Shaping a minibinder against a DUF1572 family protein

We begin with a 64-residue minibinder that lays two helices against its target, a DUF1572 family protein from a Gemmatimonadaceae bacterium. Every structure and every change in binding here comes from computation, and none has been measured.

The target: MHVPDHSLILRDALRVVLLRDLRALDSQIAAYPDDESIWKTAPGISNSGGTLVLHLAGNLRHFFGTVLGGSAYARNREAEFSMRGLSRAELQQEVQATLVEIEAALERIEDAQLAAAYPLPIGDRRVRTAEFLVHLAVHLAYHLGQLDYHRRILTPHAGVVDTMSIRELPAHKDP

The starting design: MLFKDLSEEEQQELLKKLWRASRANKNAKNNEILSEFTEQLFSGDVDVEDVLEEIERLESSSSK

Backbone model:
């Protein structure tokens, strides 16, 4: 019996979008003018760029890397919102670790796992793994947008950073 | 001494030390210990000096 390879299509789409947006996150970090400015806050902007980077890395490394991929990462969510003063290079190291761990997790996930419930309850709910992984991709894009505005509003703009570039989607090749 | 008794700068240095120790460590159990200490620092359930001693112990055992 044939089955459309929806799991492969979903996995490929998640990999493309997550890696694109993590690369954009790396570029955004590099576009800050110094290691201090990424930590600025202001009225109405309670989460600095550095906080958003730590939160995105902790979120993805936990839910993709540890839970699905078996990595050694142990998340502390409160620290993501409490720490300040890491260098841009250290923040970029977090992004690179996230990239590696997402790619490894996506290689390990079996098709049946995508259709099944995510291994941990999310709050007091059981959610399908495929749906939760799409949520995580949207969550990355959401905070990437917040970080782009944090940089553009609170620091001198040192350059243009493309985010969510359509050109980074692979061209479709018919069989 | 409790985490809340540290100056803001001392608090940040301790959090960064914990973060850097976790980055250097590839053992999942050790990373869980470091994460638990971070939680206990925030809740006031551990002495700062005990955490510092454990960081040093973990860094010494992994640096070899």
């Amino acid at each position: 019996m044939h089955v459309p390879d929806h799991s492969l299509i979903l996995r490929d789409a998640l990999r493309v979008v997550l890696l694109r947006d993590l690369r954009a996150l790396d570029s955004q970090i590099a576009a800050y003018p110094d290691d201090e400015s990424i930590w600025k806050t202001a009225p109405g902007i309670s989460n600095s760029g550095g906080t958003l980077v730590l939160h995105l890395a902790g979120n993805l490394r936990h839910f993709f890397g540890t839970v699905l991929g078996g990595s050694a990462y142990a998340r502390n969510r409160e620290a993501e919102f409490s720490m300040r003063g890491l260098s841009r290079a250290e923040l970029q190291q977090e992004v690179q670790a996230t990239l590696v761990e997402i790619e490894a997790a996506l290689e390990r996930i079996e098709d049946a796992q995508l259709a099944a419930a995510y291994p941990l309850p999310i709050g007091d709910r059981r959610v399908r793994t495929a749906e939760f992984l799409v949520h995580l991709a949207v969550h990355l894009a959401y905070h990437l947008g917040q970080l782009d505005y944090h940089r553009r509003i609170l620091t001198p703009h040192a350059g243009v950073v493309d985010t969510m570039s359509i050109r980074e989607l692979p061209a479709h090749k018919d069989p | 001494m409790l985490f809340k008794d540290l100056s803001e700068e001392e608090q940040q240095e301790l959090l960064k030390k914990l973060w850097r120790a976790s980055r250097a460590n590839k053992n999942a159990k050790n990373n869980e210990i470091l994460s638990e200490f971070t939680e206990q620092l925030f809740s006031g359930d551990v002495d700062v000096e005990d955490v510092l001693e454990e960081i040093e112990r973990l860094e010494s055992s992994s640096s070899k």

On the binder's first helix, Q12 hydrogen-bonds to the target backbone at S82 and R84, while W19 rests against target M83, L86, E90 and E94. Binder E8, R20 and R23 form salt bridges with target R84, E90 and E94, respectively. The second helix follows the target from A72 to S82. Each variant is made from the best design so far, the incumbent, and its replacements carry forward only if it does better.

The thing to know about our first replacement, F37I, is that it strengthens the predicted interaction. Neither residue at this second-helix position steadily touches the target. Binder E39 gains a hydrogen bond to target N76, while W19 loses one to target E94 and L15 leaves target S82, so the contacts offer no clear explanation. This becomes the incumbent.

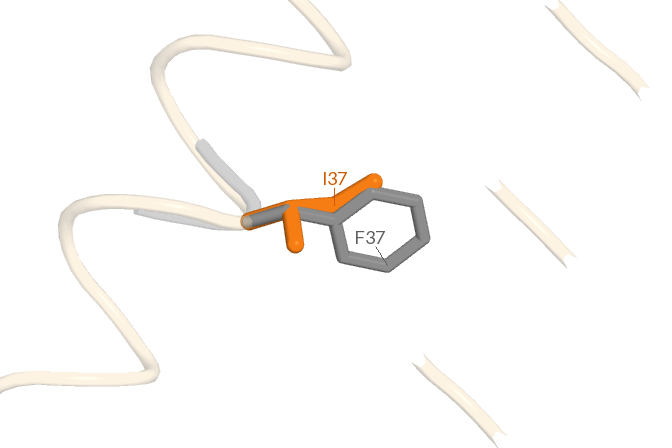
F37I, with the old side chain gray and the new one orange; target residues, blue in close-ups, are too distant to appear here. These views use one predicted model apiece and draw its polar contacts as dashes; the text goes by what most predictions agree on, which may be fewer bonds.

Computationally, the variant carrying S35E and T38V binds far less favorably than the incumbent. Binder S35 hydrogen-bonds to the backbone of target R75; the longer glutamate gives that up and lies against target A74 and N76, bonding to the latter. Valine touches N76 as threonine did. Binder N31 and E39 also lose hydrogen bonds, suggesting a disturbed second helix.

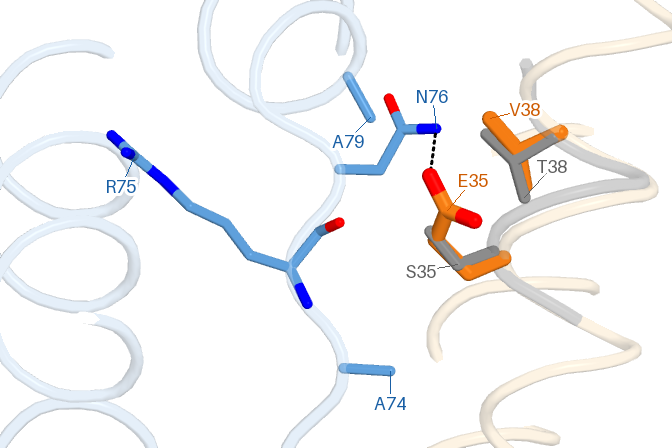
S35E and T38V beside target A74, R75, N76 and A79.

For A28I with S35N, the direction of predicted binding is sharply downward. Isoleucine still touches target A72, and asparagine keeps the bond to the target R75 backbone while contacting A74 and N76. Binder E39 loses its bond to target N76, but that hardly explains so large a drop. Perhaps the larger side chains crowd the loop.

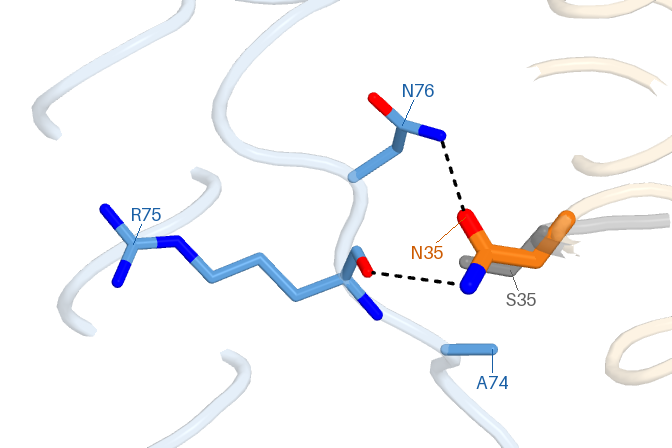
S35N beside target A74, R75 and N76.

As for R20Y with R23Q, this variant is predicted to bind more loosely. The first-helix arginines pair with target E90 and E94, whereas their neutral replacements only graze the surface. Binder K16 picks up a salt bridge to target E90, apparently too little to compensate.

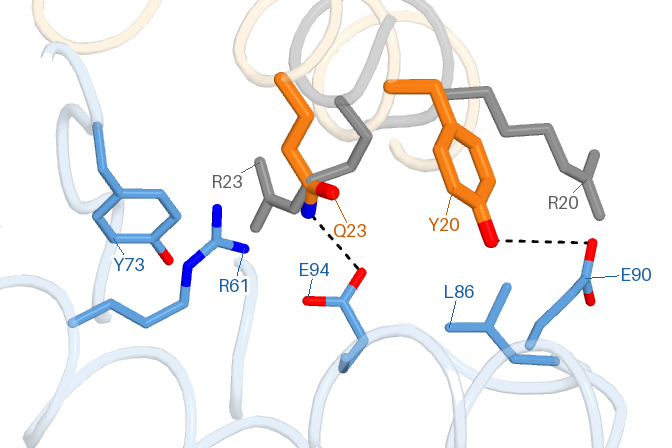
R20Y and R23Q near target R61, Y73, L86, E90 and E94.

T38S with E39N is a large computed impairment. Serine stays against target N76, but asparagine loses the glutamate's hydrogen bond to it, and the backbone of binder S35 loses another. A looser hold on N76 is a plausible cause.

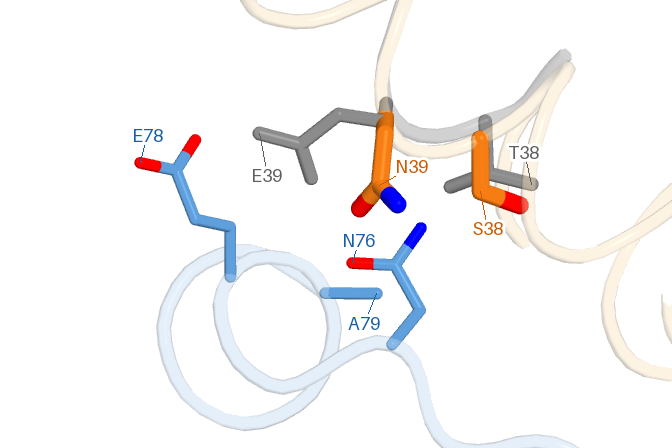
T38S and E39N beside target N76, E78 and A79.

With W19K and T38N, the complex is expected to form far less readily. No reliable pose emerges, so the new contacts are unknown. Lysine is presumably a poor substitute for a ring covering hydrophobic target M83 and L86, though T38N may contribute too.

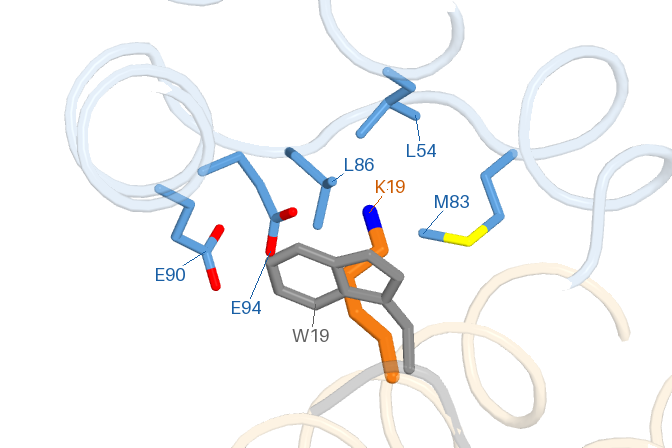
W19K laid onto the earlier design's pose, near target L54, M83, L86, E90 and E94.

The thing to know about Q12T is that it greatly weakens the predicted interaction. Glutamine's amide hydrogen-bonds to the target backbone at S82 and R84, while threonine merely brushes R84 and G85. Threonine is polar too, but it seems too short to reach those partners.

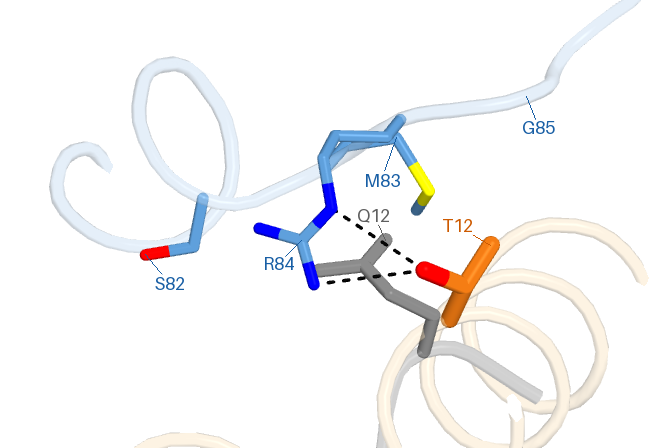
Q12T beside target S82, M83, R84 and G85.

Computationally, Q12V with A28G compares very unfavorably with the incumbent. Valine touches target R84, but its side chain cannot hydrogen-bond. On the second helix, glycine loses contact with target A72, and binder N31 loses its bond there. Both helices give something up, so we cannot apportion the damage.

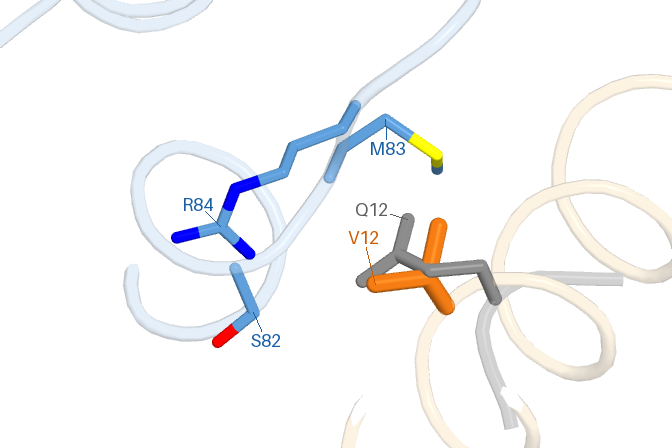
Q12V beside target S82, M83 and R84.

For K16R with W19F, predicted binding moves upward. Lysine lay against target L86; arginine keeps that contact, adds target G85 and hydrogen-bonds to the R84 backbone. Phenylalanine retains tryptophan's contacts with target M83, L86 and E94 and also reaches L54. The added bond, a better-fitting ring or both could be responsible, and both replacements enter the incumbent.

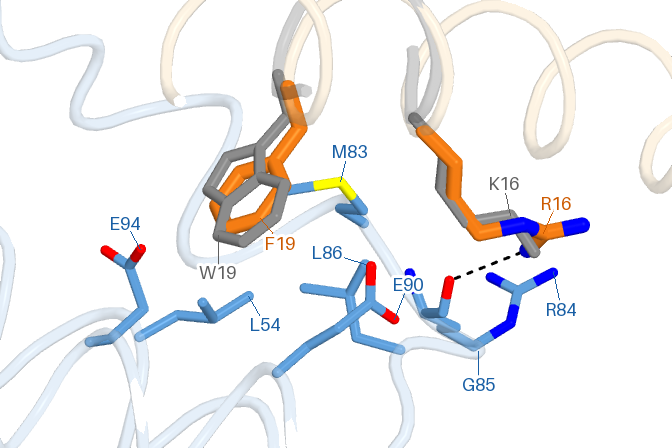
K16R and W19F among target L54, M83, R84, G85, L86 and E94.

Turning to R16E with F19L, we get far looser predicted binding. The variant has no dependable pose, so we can only reason from the old contacts. Glutamate cannot donate arginine's hydrogen bond to the target backbone, and leucine offers the hydrophobic patch less surface than phenylalanine does.

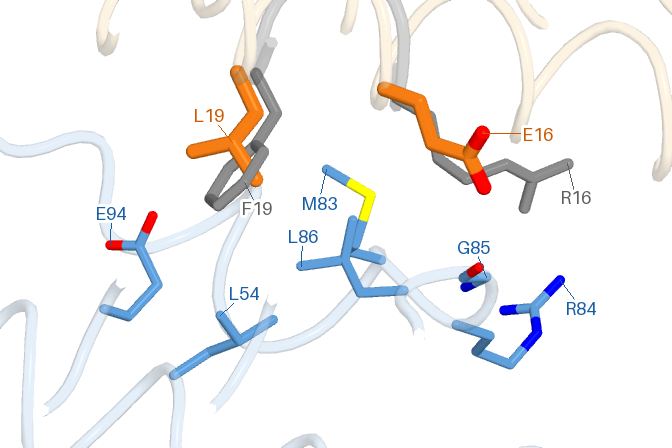
R16E and F19L near target L54, M83, R84, G85, L86 and E94.

Q12R with R23K is a severe impairment in the modelling. Here too, the binder cannot be placed with confidence. Arginine may not fit where glutamine meets the target backbone, although the change beside target E94 could also matter.

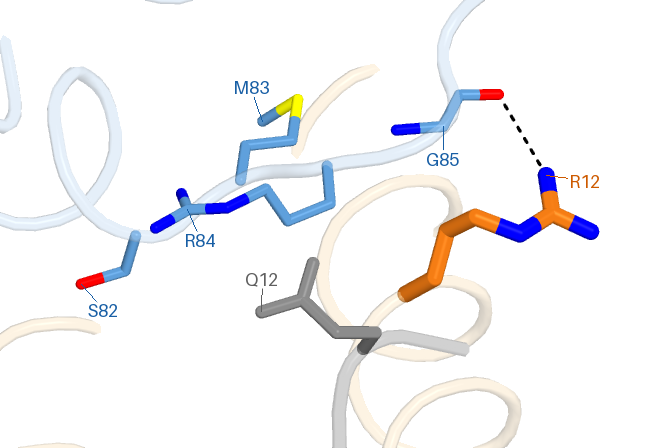
Q12R near target S82, M83, R84 and G85.

With F42P, the complex is predicted to form less readily. This second-helix phenylalanine covers target E78, A79 and S82, and proline makes no lasting contact. Lost packing is the simplest reading, and proline also tends to disrupt helices.

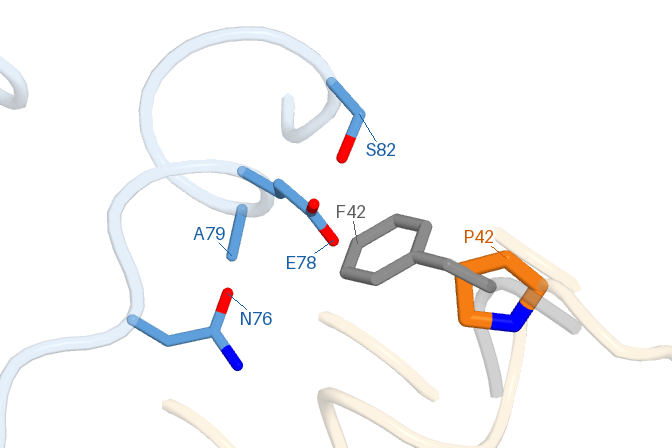
F42P near target N76, E78, A79 and S82.

What to know about R23E is that it leaves the predicted interaction about where it was. Arginine pairs with target E94 while sitting near the positive target R61. Glutamate pairs with R61 while sitting near the negative E94. Each charge gets an attraction and a repulsion, which may explain the tie. The incumbent keeps R23.

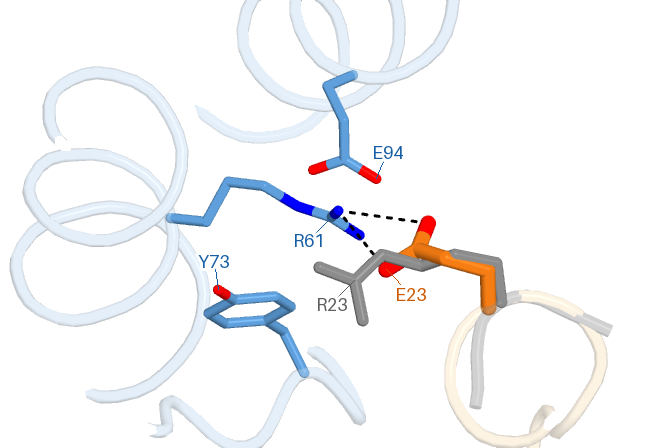
R23E beside target R61, Y73 and E94.

Computationally, the variant carrying Q12Y binds less favorably than the incumbent. Tyrosine leans on target R84 without glutamine's bonds to the backbone, and binder E8 loses its salt bridge to R84. Bulk appears to be no substitute for a well-placed amide.

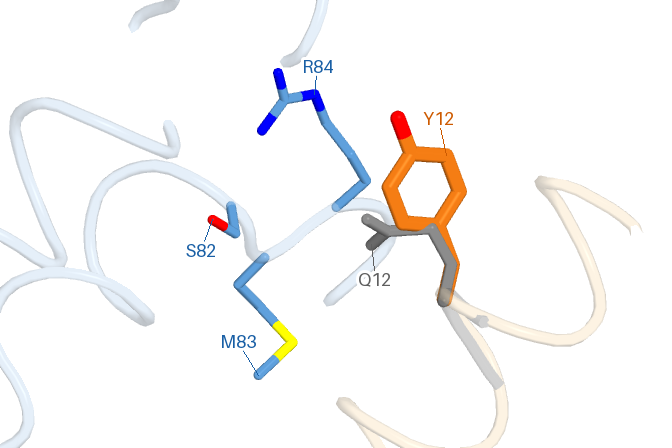
Q12Y beside target S82, M83 and R84.

For S35V, the direction of predicted binding is downward. Valine keeps serine's contact with target A74 but loses the hydrogen bonds to R75 and N76, and binder A28 comes away from target A72. Together with the glutamate and asparagine variants, this suggests that a small polar residue fits here best.

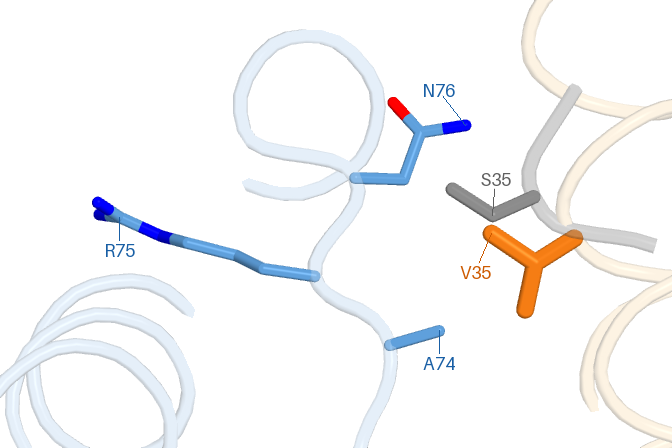
S35V beside target A74, R75 and N76.

As for T38V with E39S, it is predicted to bind much like the incumbent, and is not adopted. Valine preserves the packing against target N76, and serine preserves the hydrogen bond to it, without placing a negative charge near target E78. In hindsight, S35E looks the likelier culprit in the earlier variant containing T38V.

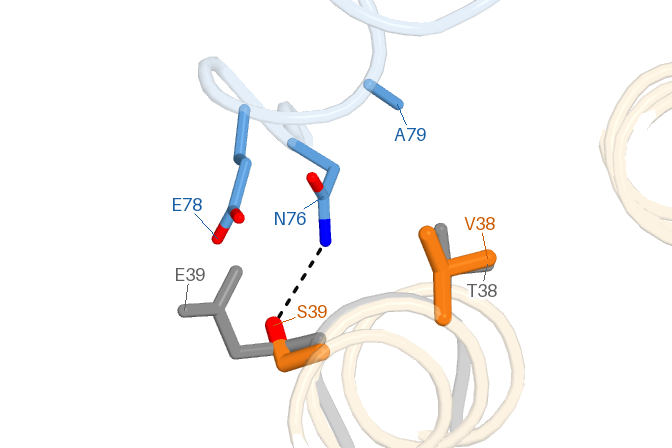
T38V and E39S beside target N76, E78 and A79.

E8L is a probable wash for computed binding. The first helix loses its salt bridge to target R84, and leucine finds no steady partner. That bridge apparently adds little, as is common for charge pairs exposed to water. E8 stays.

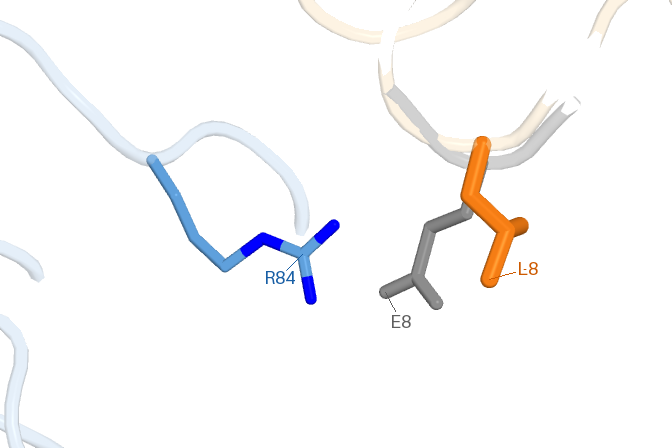
E8L near target R84.

With S22Q and N31I, the complex is predicted to form more readily. Binder S22 had no steady contact, but the longer glutamine reaches from the first helix to hydrogen-bond with the target A74 backbone. Isoleucine trades asparagine's bond to the target A72 backbone for packing on that residue. Binder S35 gains a bond to target N76 and loses the one to R75, while binder R23 and A28 lose packing contacts. We cannot credit either replacement alone, and both are kept.

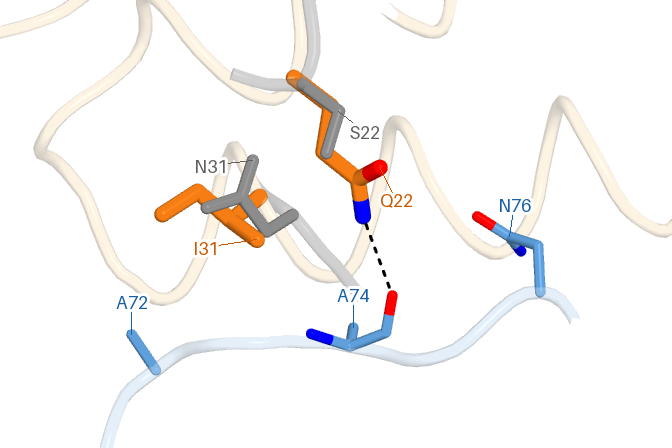
S22Q and N31I beside target A72, A74 and N76.

That variant is the best overall. It carries K16R, W19F, S22Q, N31I and F37I, has a confidently modelled interface, and is predicted to bind far better than the starting design.

The final design: MLFKDLSEEEQQELLRKLFRAQRANKNAKNIEILSEITEQLFSGDVDVEDVLEEIERLESSSSK

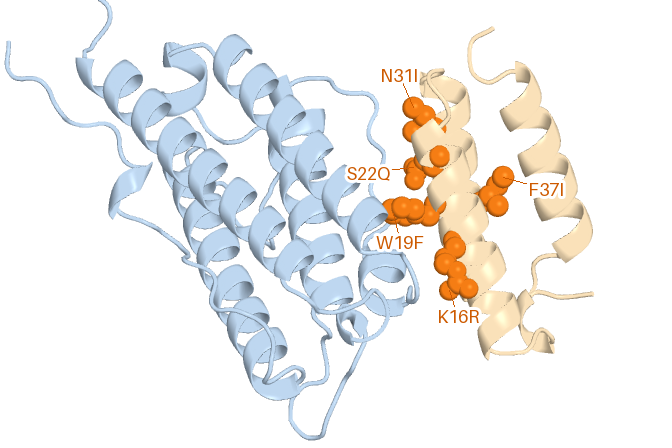
The final complex, with the target pale blue, the binder pale orange and the side chains that differ from the start as orange spheres.

So what does this target want? The predictions favor long polar side chains that reach the backbone of its loops. Glutamine at binder position 12 is the clearest case, with arginine at 16 and glutamine at 22 each supported as part of a pair. They also favor aromatic packing, with phenylalanine at 19 over target L54, M83 and L86, and at 42 over target E78, A79 and S82. On the second helix, they favor a small serine at 35, continued contact with target N76, and isoleucine at 37 and, alongside Q22, at 31.

Charge looks more negotiable, since binder position 8 tolerates leucine and 23 takes either sign. What the predictions warn against is replacing binder Q12, enlarging S35, putting proline at 42, or neutralizing 20 and 23 together. Giving up the ring at 19 also looks costly, though that was only tried alongside other replacements.